Interviewer: The target is L-rhamnose mutarotase from Micrococcales: MRVCFRSAVDPKYLPEYRKAHAQVWPEMLRELKKAGWHDYTLHLGGDGLLIGIVECDDLDAARARMALAEVNGSWQAEIAKLFPPSEASPDEGFMVMDEVFNLENQLAAAGHDNKGMTK

The starting nanobody, numbered sequentially along its chain, is: EVQLVESGGGVVQPGGSLRLSCAASGFIFSKHLMYWYRQAAGIERELIASITSRGTAVYVKSVKGRFTISRDNSENTMYLQMNSLRAEDTGLYYCATGSNFVLVKNRNLHWGQGTLVTVSS

Co-folded model of the target and the binder:
């Protein structure tokens, strides 16, 4: 299932964020795959908007599994060295976005394959 | 202000049961992952269970099958049912929330004060 989420990076720390994600640890990459993350990309705007796109059956369950991964704990500790503490509430962070249009789904519903749908 | 308050800890014999509660306020509880951590003396806090906003639970191997995490979004409360308790389950149990687990910067895990669980004969 294709999931799109948004978050934000304080614009003051955009360079640090880019640096931290330029070469993610190989063990962290493998753990993401094991936890159910596929075709995962992060997109960062100049204003600090962060967009994630990932193929995942249940993103919240995959996030819960990553929370238990020892390498993720080490990764988070290393990242903490690059950024000051934040007082952000849980409500100001991660948010999954609704899909409002999907071309392939609408094509399939229209019967564009050999199903014989007529005008 | 984010507040998390744990309760239900106590002293039990091996094989016994306890039910912990976490009362939450200051954020939209129903939209967030929630966690149980524990800390034994001389050891760093360890994550033992997570629960999604919709109630899907994930456990570490050492507690899977013995512990059950649950939540009541209408009461802003999370629970941990602990069965078949062992001496190694002794520790301070914390509930937590936040979003800093996977490549997305939000390091602000909020913690409760903890509730003590002692398993002794």
């Amino acid at each position: 299932m294709r999931v799109c989420f948004r978050s934000a990076v304080d614009p003051k720390y955009l360079p640090e964020y880019r640096k931290a994600h330029a070469q993610v640890w190989p063990e962290m990459l493998r753990e993401l795959k094991k936890a159910g993350w596929h075709d995962y990309t992060l997109h960062l705007g100049g204003d600090g908007l962060l967009i994630g796109i990932v193929e995942c059956d249940d993103l919240d369950a995959a996030r819960a599994r990553m929370a238990l991964a020892e390498v993720n704990g080490s990764w988070q500790a290393e990242i903490a060295k690059l950024f000051p503490p934040s007082e952000a509430s849980p409500d100001e962070g991660f948010m999954v976005m609704d899909e409002v249009f999907n071309l392939e789904n609408q094509l399939a519903a229209a019967g564009h394959d050999n199903k014989g749908m007529t005008k | 202000e984010v507040q998390l308050v744990e309760s239900g800890g106590g002293v039990v014999q091996p094989g016994g049961s306890l039910r912990l509660s976490c009362a939450a306020s200051g954020f939209i509880f129903s939209k967030h992952l929630m966690y149980w951590y524990r800390q034994a003396a001389g050891i760093e806090r360890e994550l033992i269970a997570s629960i999604t906003s919709r109630g899907t639970a994930v456990y570490v191997k050492s507690v899977k099958g013995r512990f059950t995490i649950s939540r009541d979004n209408s009461e802003n409360t999370m629970y941990l049912q602990m069965n078949s308790l062992r001496a190694e389950d002794t520790g301070l149990y914390y509930c937590a929330t936040g979003s800093n687990f996977v490549l997305v910067k939000n390091r602000n895990l909020h913690w409760g004060q903890g509730t003590l669980v002692t398993v002794s004969s």

Designer: All the structures and outcomes here are computational predictions, not measurements.

Interviewer: How would K105→R, in the binder's CDR3, change engagement with the target?

Designer: Predicted engagement is about unchanged. Lysine rests against the target's Y17 and F83, while arginine only grazes Q76, I79 and S86, so that lysine packing seems dispensable. The starting design remains our template, the best so far, on which each step builds.

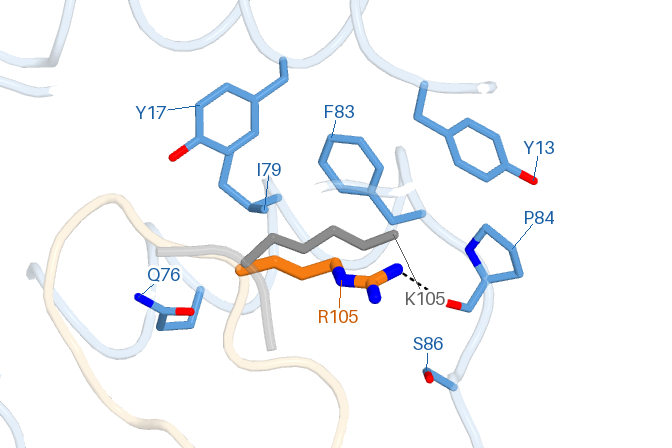
K105→R, with the old side chain gray, the new one orange, and target residues including Y17 and F83 blue. Throughout, dashed lines are the polar contacts of just the one model drawn; the text counts only contacts that most of the models share.

Interviewer: Should V102→M, also in CDR3, be considered a downgrade?

Designer: No, it's predicted to be a lateral move, and the template stays. Valine sits against the target's hydrophobic L32, W37 and M66, whereas methionine merely brushes Y40, N72, W75 and Q76. The contacts don't explain why that costs so little.

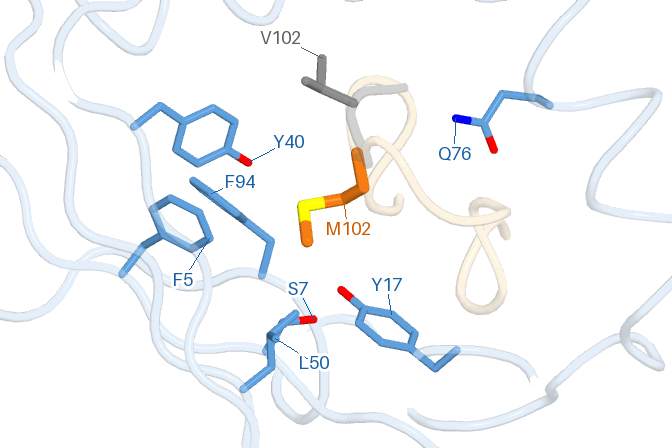
V102→M near target residues including Y40 and Q76.

Interviewer: Is binding preserved with N100→S in the same loop?

Designer: Yes, essentially preserved in the model. Asparagine hardly reaches the target's Q76, and the shorter serine makes no lasting contact, so there is probably little to lose. We keep asparagine.

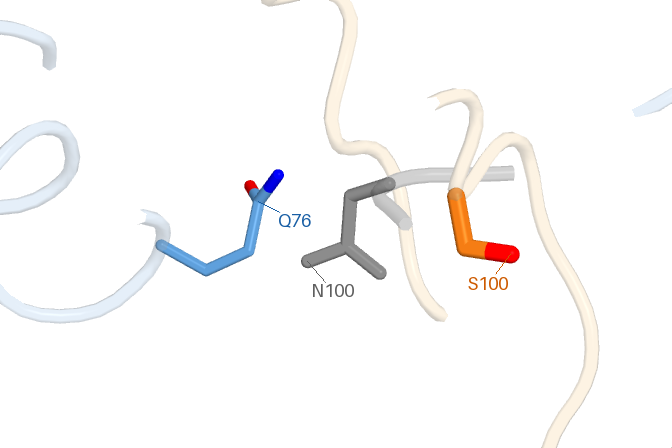
N100→S beside target Q76.

Interviewer: True or false: with V58→D in CDR2 and T97→M in CDR3, the binder no longer binds as well as the template.

Designer: True, it's predicted to bind less well, with no reliable placement on the target. Binder V58 lies against target A64, R65 and L68, while T97 just skims target P90. Burying aspartate's charge on that largely nonpolar helix face may be costly, but either substitution could be responsible.

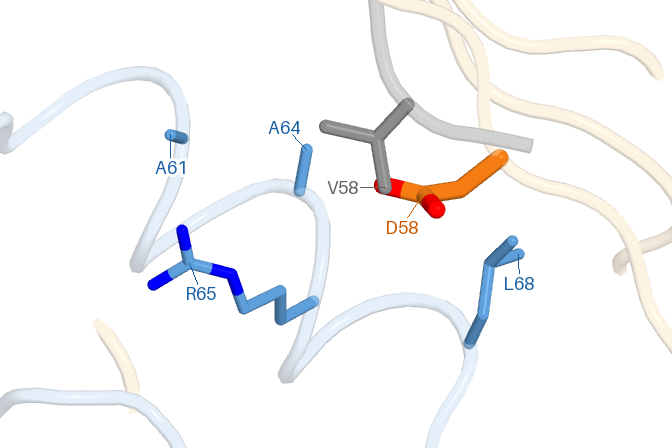
V58→D among target A61, A64, R65 and L68.

Interviewer: Do F27→L in CDR1 and L103→M in CDR3 disrupt association?

Designer: Yes, predicted association is weaker, and the variant's position is uncertain. In the template, F27 covers target P90, and L103 nestles among target H21, V24, M28, L32, Y40 and W75. Both replacements are hydrophobic, suggesting that shape matters at one site or both.

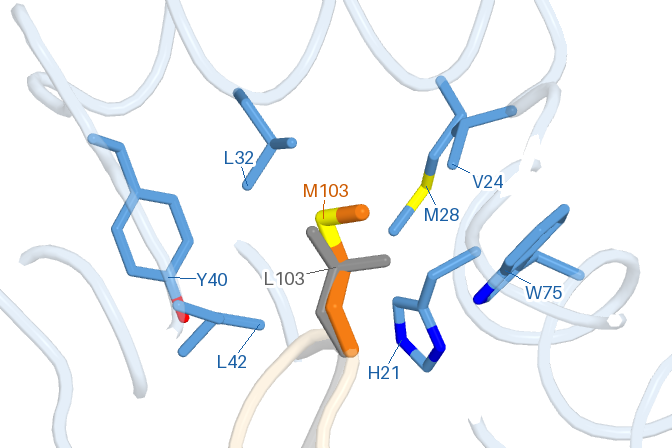
L103→M amid target residues including V24, M28, L32 and W75.

Interviewer: How would L33→K in CDR1 with H110→F in CDR3 change the interaction?

Designer: It would be expected to weaken greatly, and no trustworthy arrangement emerges. Binder L33 normally meets target R63 and A64, and H110 meets target P90. Lysine could be repelled by that arginine, though its effect can't be separated from the phenylalanine's.

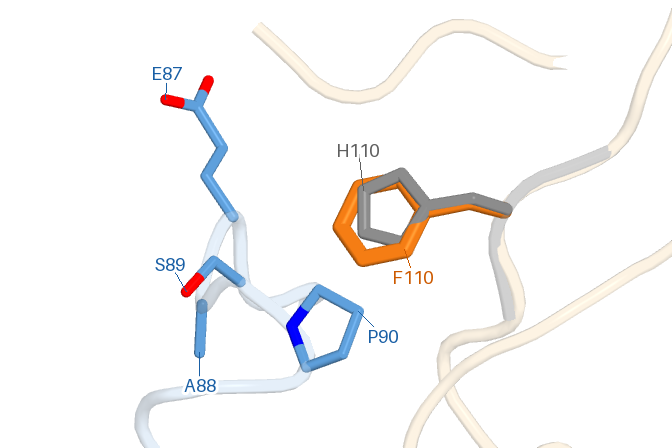
H110→F by target E87, A88, S89 and P90, with the variant laid onto the earlier design's pose.

Interviewer: How would T52→S in CDR2 change engagement?

Designer: It greatly strengthens predicted engagement and gives us a new template. Threonine simply leans on target D60, while serine also hydrogen-bonds to it. The backbones of binder S53 and R54 now bond to D60 too, and R54 presses against it. Removing a methyl group plausibly lets the loop close around the carboxylate.

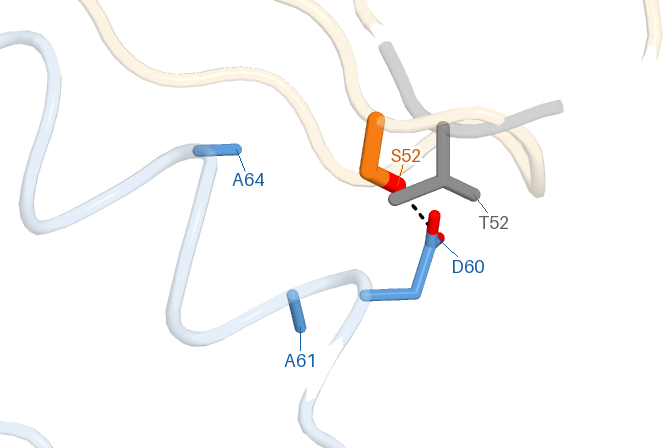
T52→S beside target D60, A61 and A64.

Interviewer: Is F101→R in CDR3 a downgrade from that template?

Designer: Yes, a large predicted downgrade. Phenylalanine contacts the target's F5 and F94, with a backbone hydrogen bond to Q76. The arginine variant can't be placed with confidence, perhaps because its charge is poorly accommodated in that hydrophobic patch.

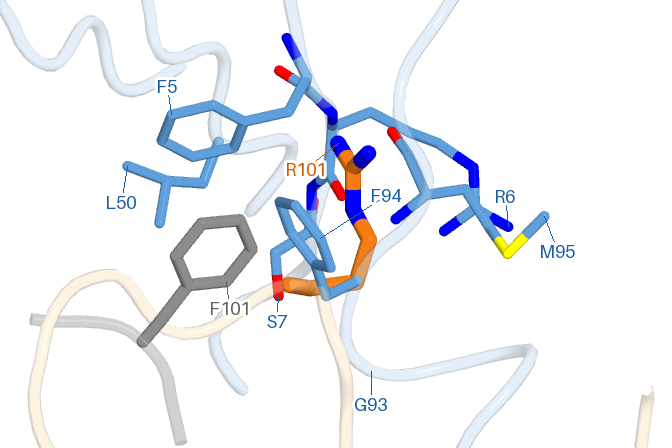
F101→R near target F5, L50 and F94, with the variant superimposed on the earlier design's pose.

Interviewer: Is binding preserved with F27→H?

Designer: No, predicted binding falls sharply. Histidine doesn't maintain the contact with target P90. Binder H32 also leaves P90, and I28 loses its packing and backbone hydrogen bond with target D91. A smaller, more polar ring seems unable to anchor CDR1.

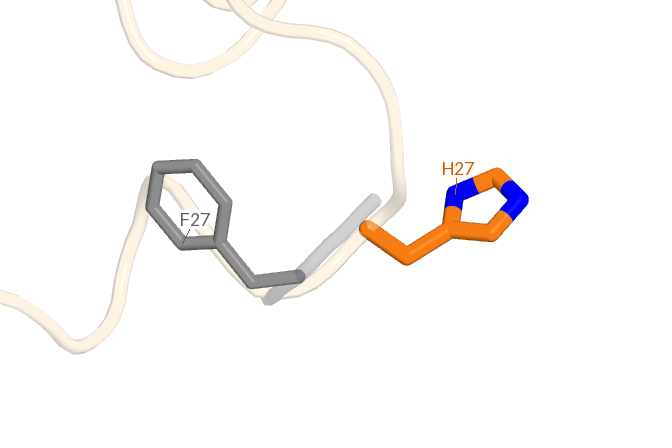
F27→H, with the old binder laid onto the new pose and no target residue close enough to draw.

Interviewer: True or false: with K31→V in CDR1 and R54→N in CDR2, binding falls below the template's.

Designer: True, far below in the prediction. Valine loses lysine's contact with target M95. Asparagine gives up arginine's salt bridge to target D58 and scarcely reaches D60, whose hydrogen bonds with binder residues 52 to 54 vanish. Binder F101 gains target W37, but K105 loses target F83. The loosened CDR2 is a plausible cause, although both substitutions may contribute.

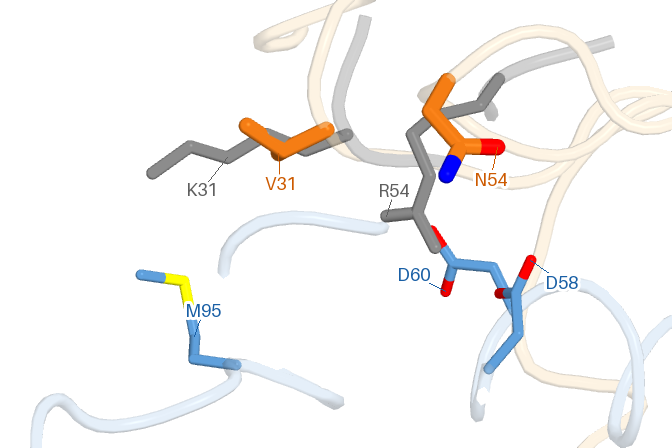
R54→N and K31→V with target D58, D60 and M95.

Interviewer: Does S52→Q disrupt association?

Designer: Yes, severely in the model, leaving no dependable bound arrangement. Serine tucks against target D60 and hydrogen-bonds to it. Glutamine and threonine can both donate hydrogen bonds, yet both fare much worse, so small size appears to matter.

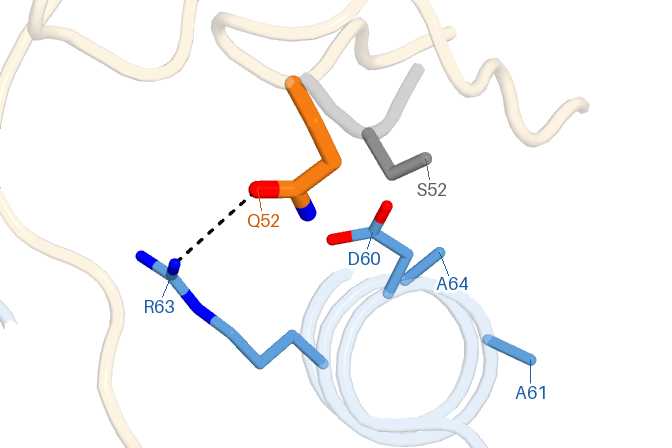
S52→Q beside target D60, A61, R63 and A64.

Interviewer: How would R54→S change the interaction?

Designer: It would weaken it, according to the prediction. Serine only grazes target D60, losing arginine's packing and backbone bond there, along with the salt bridge to target D58. This single substitution suggests that a long, positive side chain suits the acidic patch.

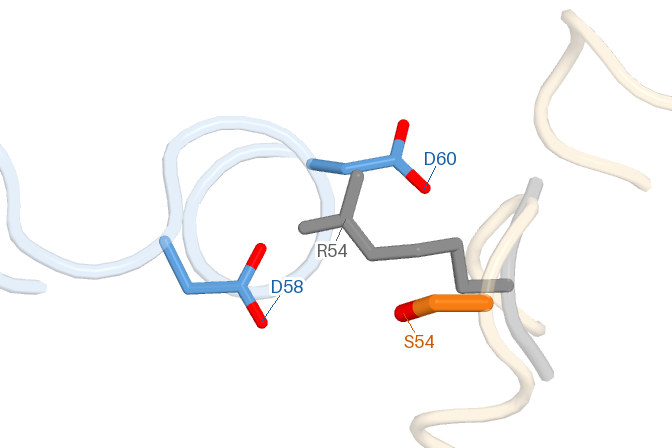
R54→S with target D58 and D60.

Interviewer: What would N100→W do to engagement?

Designer: It leaves computed engagement about the same, so we don't adopt it. Asparagine's glancing contacts give way to packing against target R63, M66 and A67 and a backbone bond to R63. Binder S99 and F101 also gain contacts, but V102 loses target M28 and M66. The gains and losses may cancel.

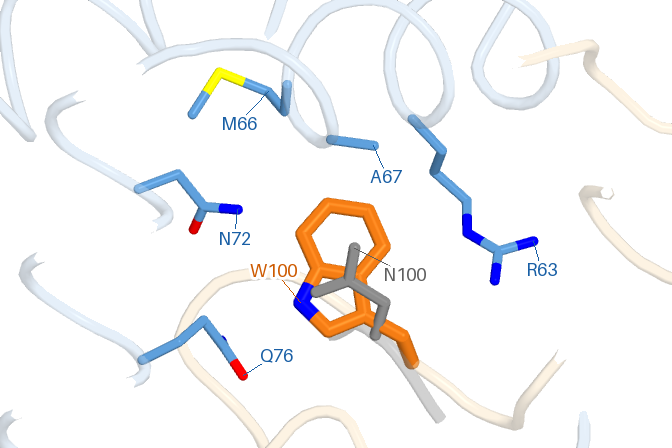
N100→W near target residues including R63, M66 and A67.

Interviewer: Should F27→Y together with T56→Q, in CDR2, count as a downgrade?

Designer: No, essentially a sideways move in the predictions, and the template stands. Tyrosine still covers target P90, glutamine still meets target A61, and binder T97 settles against P90. Tyrosine's six-membered ring apparently does phenylalanine's job.

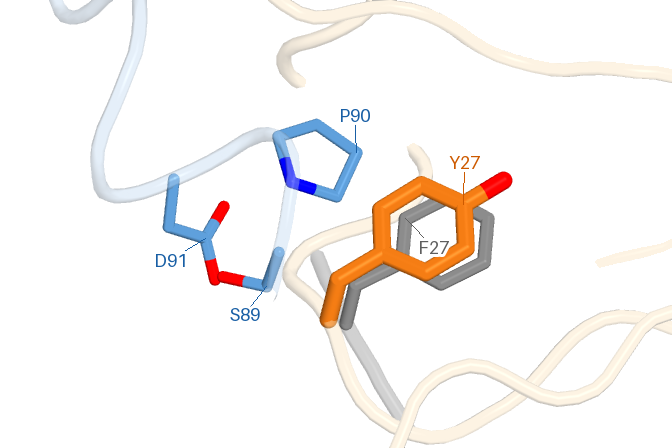
F27→Y beside target S89, P90 and D91.

Interviewer: Is binding preserved with N106→P in CDR3?

Designer: Preserved and improved, by prediction, and this becomes the template. Asparagine has no stable partner, whereas proline fits against the target's nonpolar I79, A80 and F83. The backbones of binder V104 and R107 gain hydrogen bonds to target Y17 and Q76 respectively, though V102 loses target M28. Proline may both supply a hydrophobic surface and stiffen the loop in a useful shape.

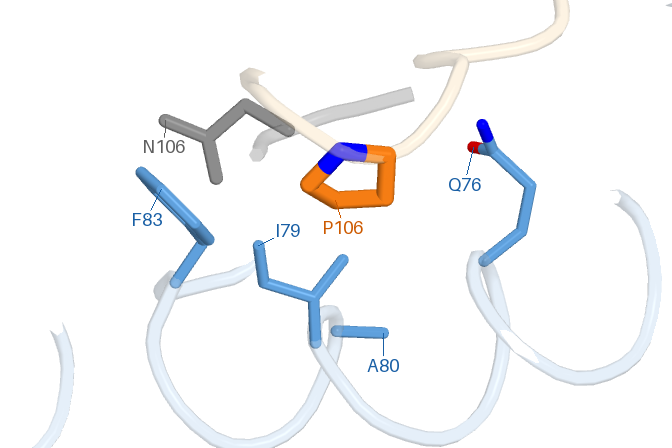
N106→P by target Q76, I79, A80 and F83, with the old binder laid onto the new pose.

Interviewer: True or false: with T97→Q, the binder falls short of the template.

Designer: True, it's expected to bind less well. Either residue only skims target P90, but binder N108 loses its packing and hydrogen bond with target S86, and H110 its bond to the backbone of target A88. The longer side chain may be shifting the far end of CDR3.

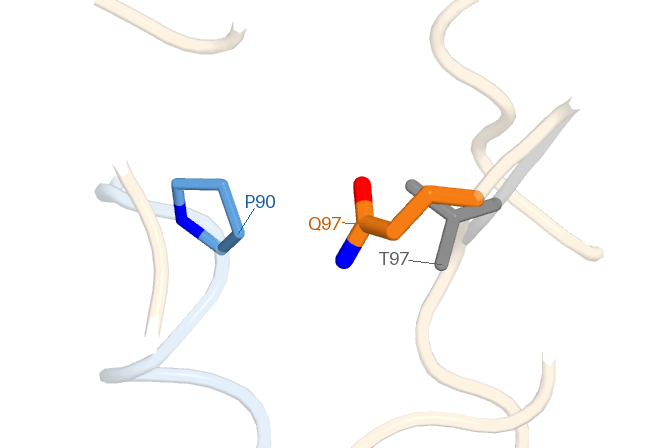
T97→Q near target P90.

Interviewer: Do F27→I and L103→I disrupt association?

Designer: Yes, modelled association is much weaker. Binder I103 keeps most of leucine's contacts, losing the packing against target H21 while retaining the backbone bond. Binder I27 hardly reaches target P90 or D91, and I28 and H32 lose contacts there. That resembles F27→H and points toward CDR1, although this pair doesn't isolate the cause.

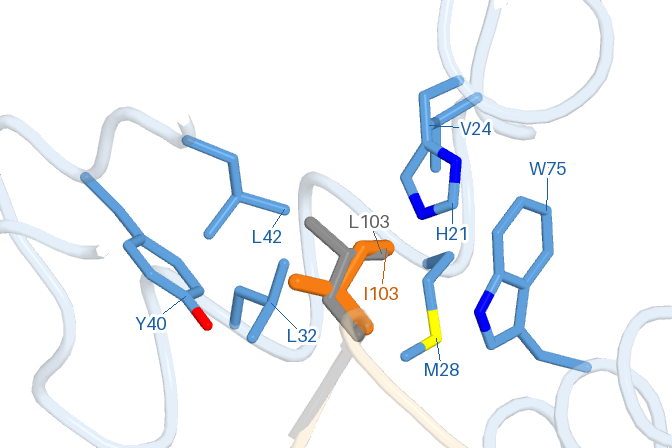
L103→I amid target residues including H21, M28, Y40 and W75.

Interviewer: How would F101→M with K105→S change the interaction?

Designer: It would strengthen the predicted interaction, and both enter the template. Methionine keeps phenylalanine's contacts with target F5, L59, R63 and F94, dropping V96. Serine stays against target F83 without lysine's hydrogen bond to the backbone of target A8, and binder R107 gains packing against target Q76. The loop may seat more easily, but the contacts don't clearly explain the gain, and neither substitution can take sole credit.

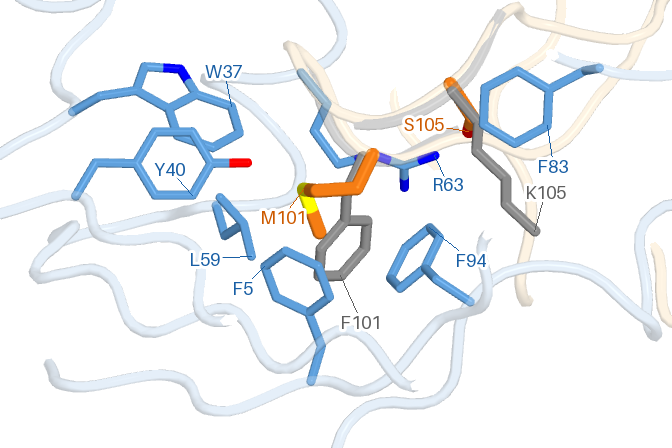
F101→M and K105→S with target residues including F5, L59, F83 and F94.

Interviewer: How would S50→G in CDR2 change engagement?

Designer: It weakens predicted engagement, so serine stays. Glycine has no hydroxyl to bond with the backbone of target A64. Binder S52 and R54 also lose hydrogen bonds to target D60, and R54 its packing there, although V102 gains target R63. Serine probably helps hold CDR2 in position.

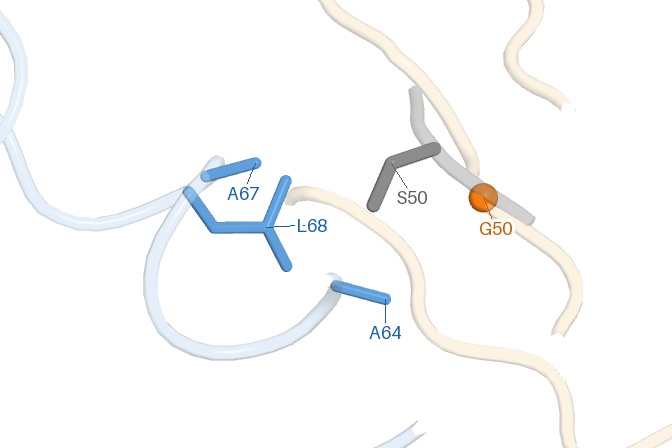
S50→G beside target A64, A67 and L68.

Interviewer: Which design ranks best overall?

Designer: The one carrying T52→S, F101→M, K105→S and N106→P. It ranks far above the start, and its interface is confidently predicted. Its sequence is: EVQLVESGGGVVQPGGSLRLSCAASGFIFSKHLMYWYRQAAGIERELIASISSRGTAVYVKSVKGRFTISRDNSENTMYLQMNSLRAEDTGLYYCATGSNMVLVSPRNLHWGQGTLVTVSS

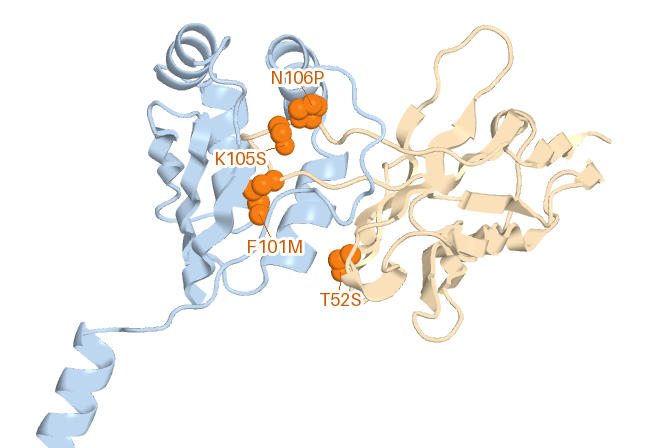
The whole final complex, with the target pale blue, the binder pale orange, and side chains that differ from the start as orange spheres.

Interviewer: What does this target want from a binder?

Designer: The predictions favor a CDR2 fitted closely to the target's acidic D58 and D60, with a small serine at binder position 52, arginine at 54, and serine at 50 bonding to the neighboring helix. In CDR1, they favor phenylalanine, or apparently tyrosine, at 27 against target P90, supporting the nearby bonds to D91.

In CDR3, they favor hydrophobic side chains: methionine or phenylalanine at 101 against target F5 and F94, leucine at 103 in the pocket around target M28 and W75, and proline at 106 against target I79, A80 and F83. Binder positions 100, 102 and 105 look more tolerant, and extra contacts alone don't ensure a gain.

They argue against larger side chains at binder position 52, glycine at 50, serine at 54, histidine at 27, glutamine at 97 and arginine at 101. Adding charge at 33 or 58 and replacing leucine at 103 also look risky, though that evidence comes only from paired substitutions.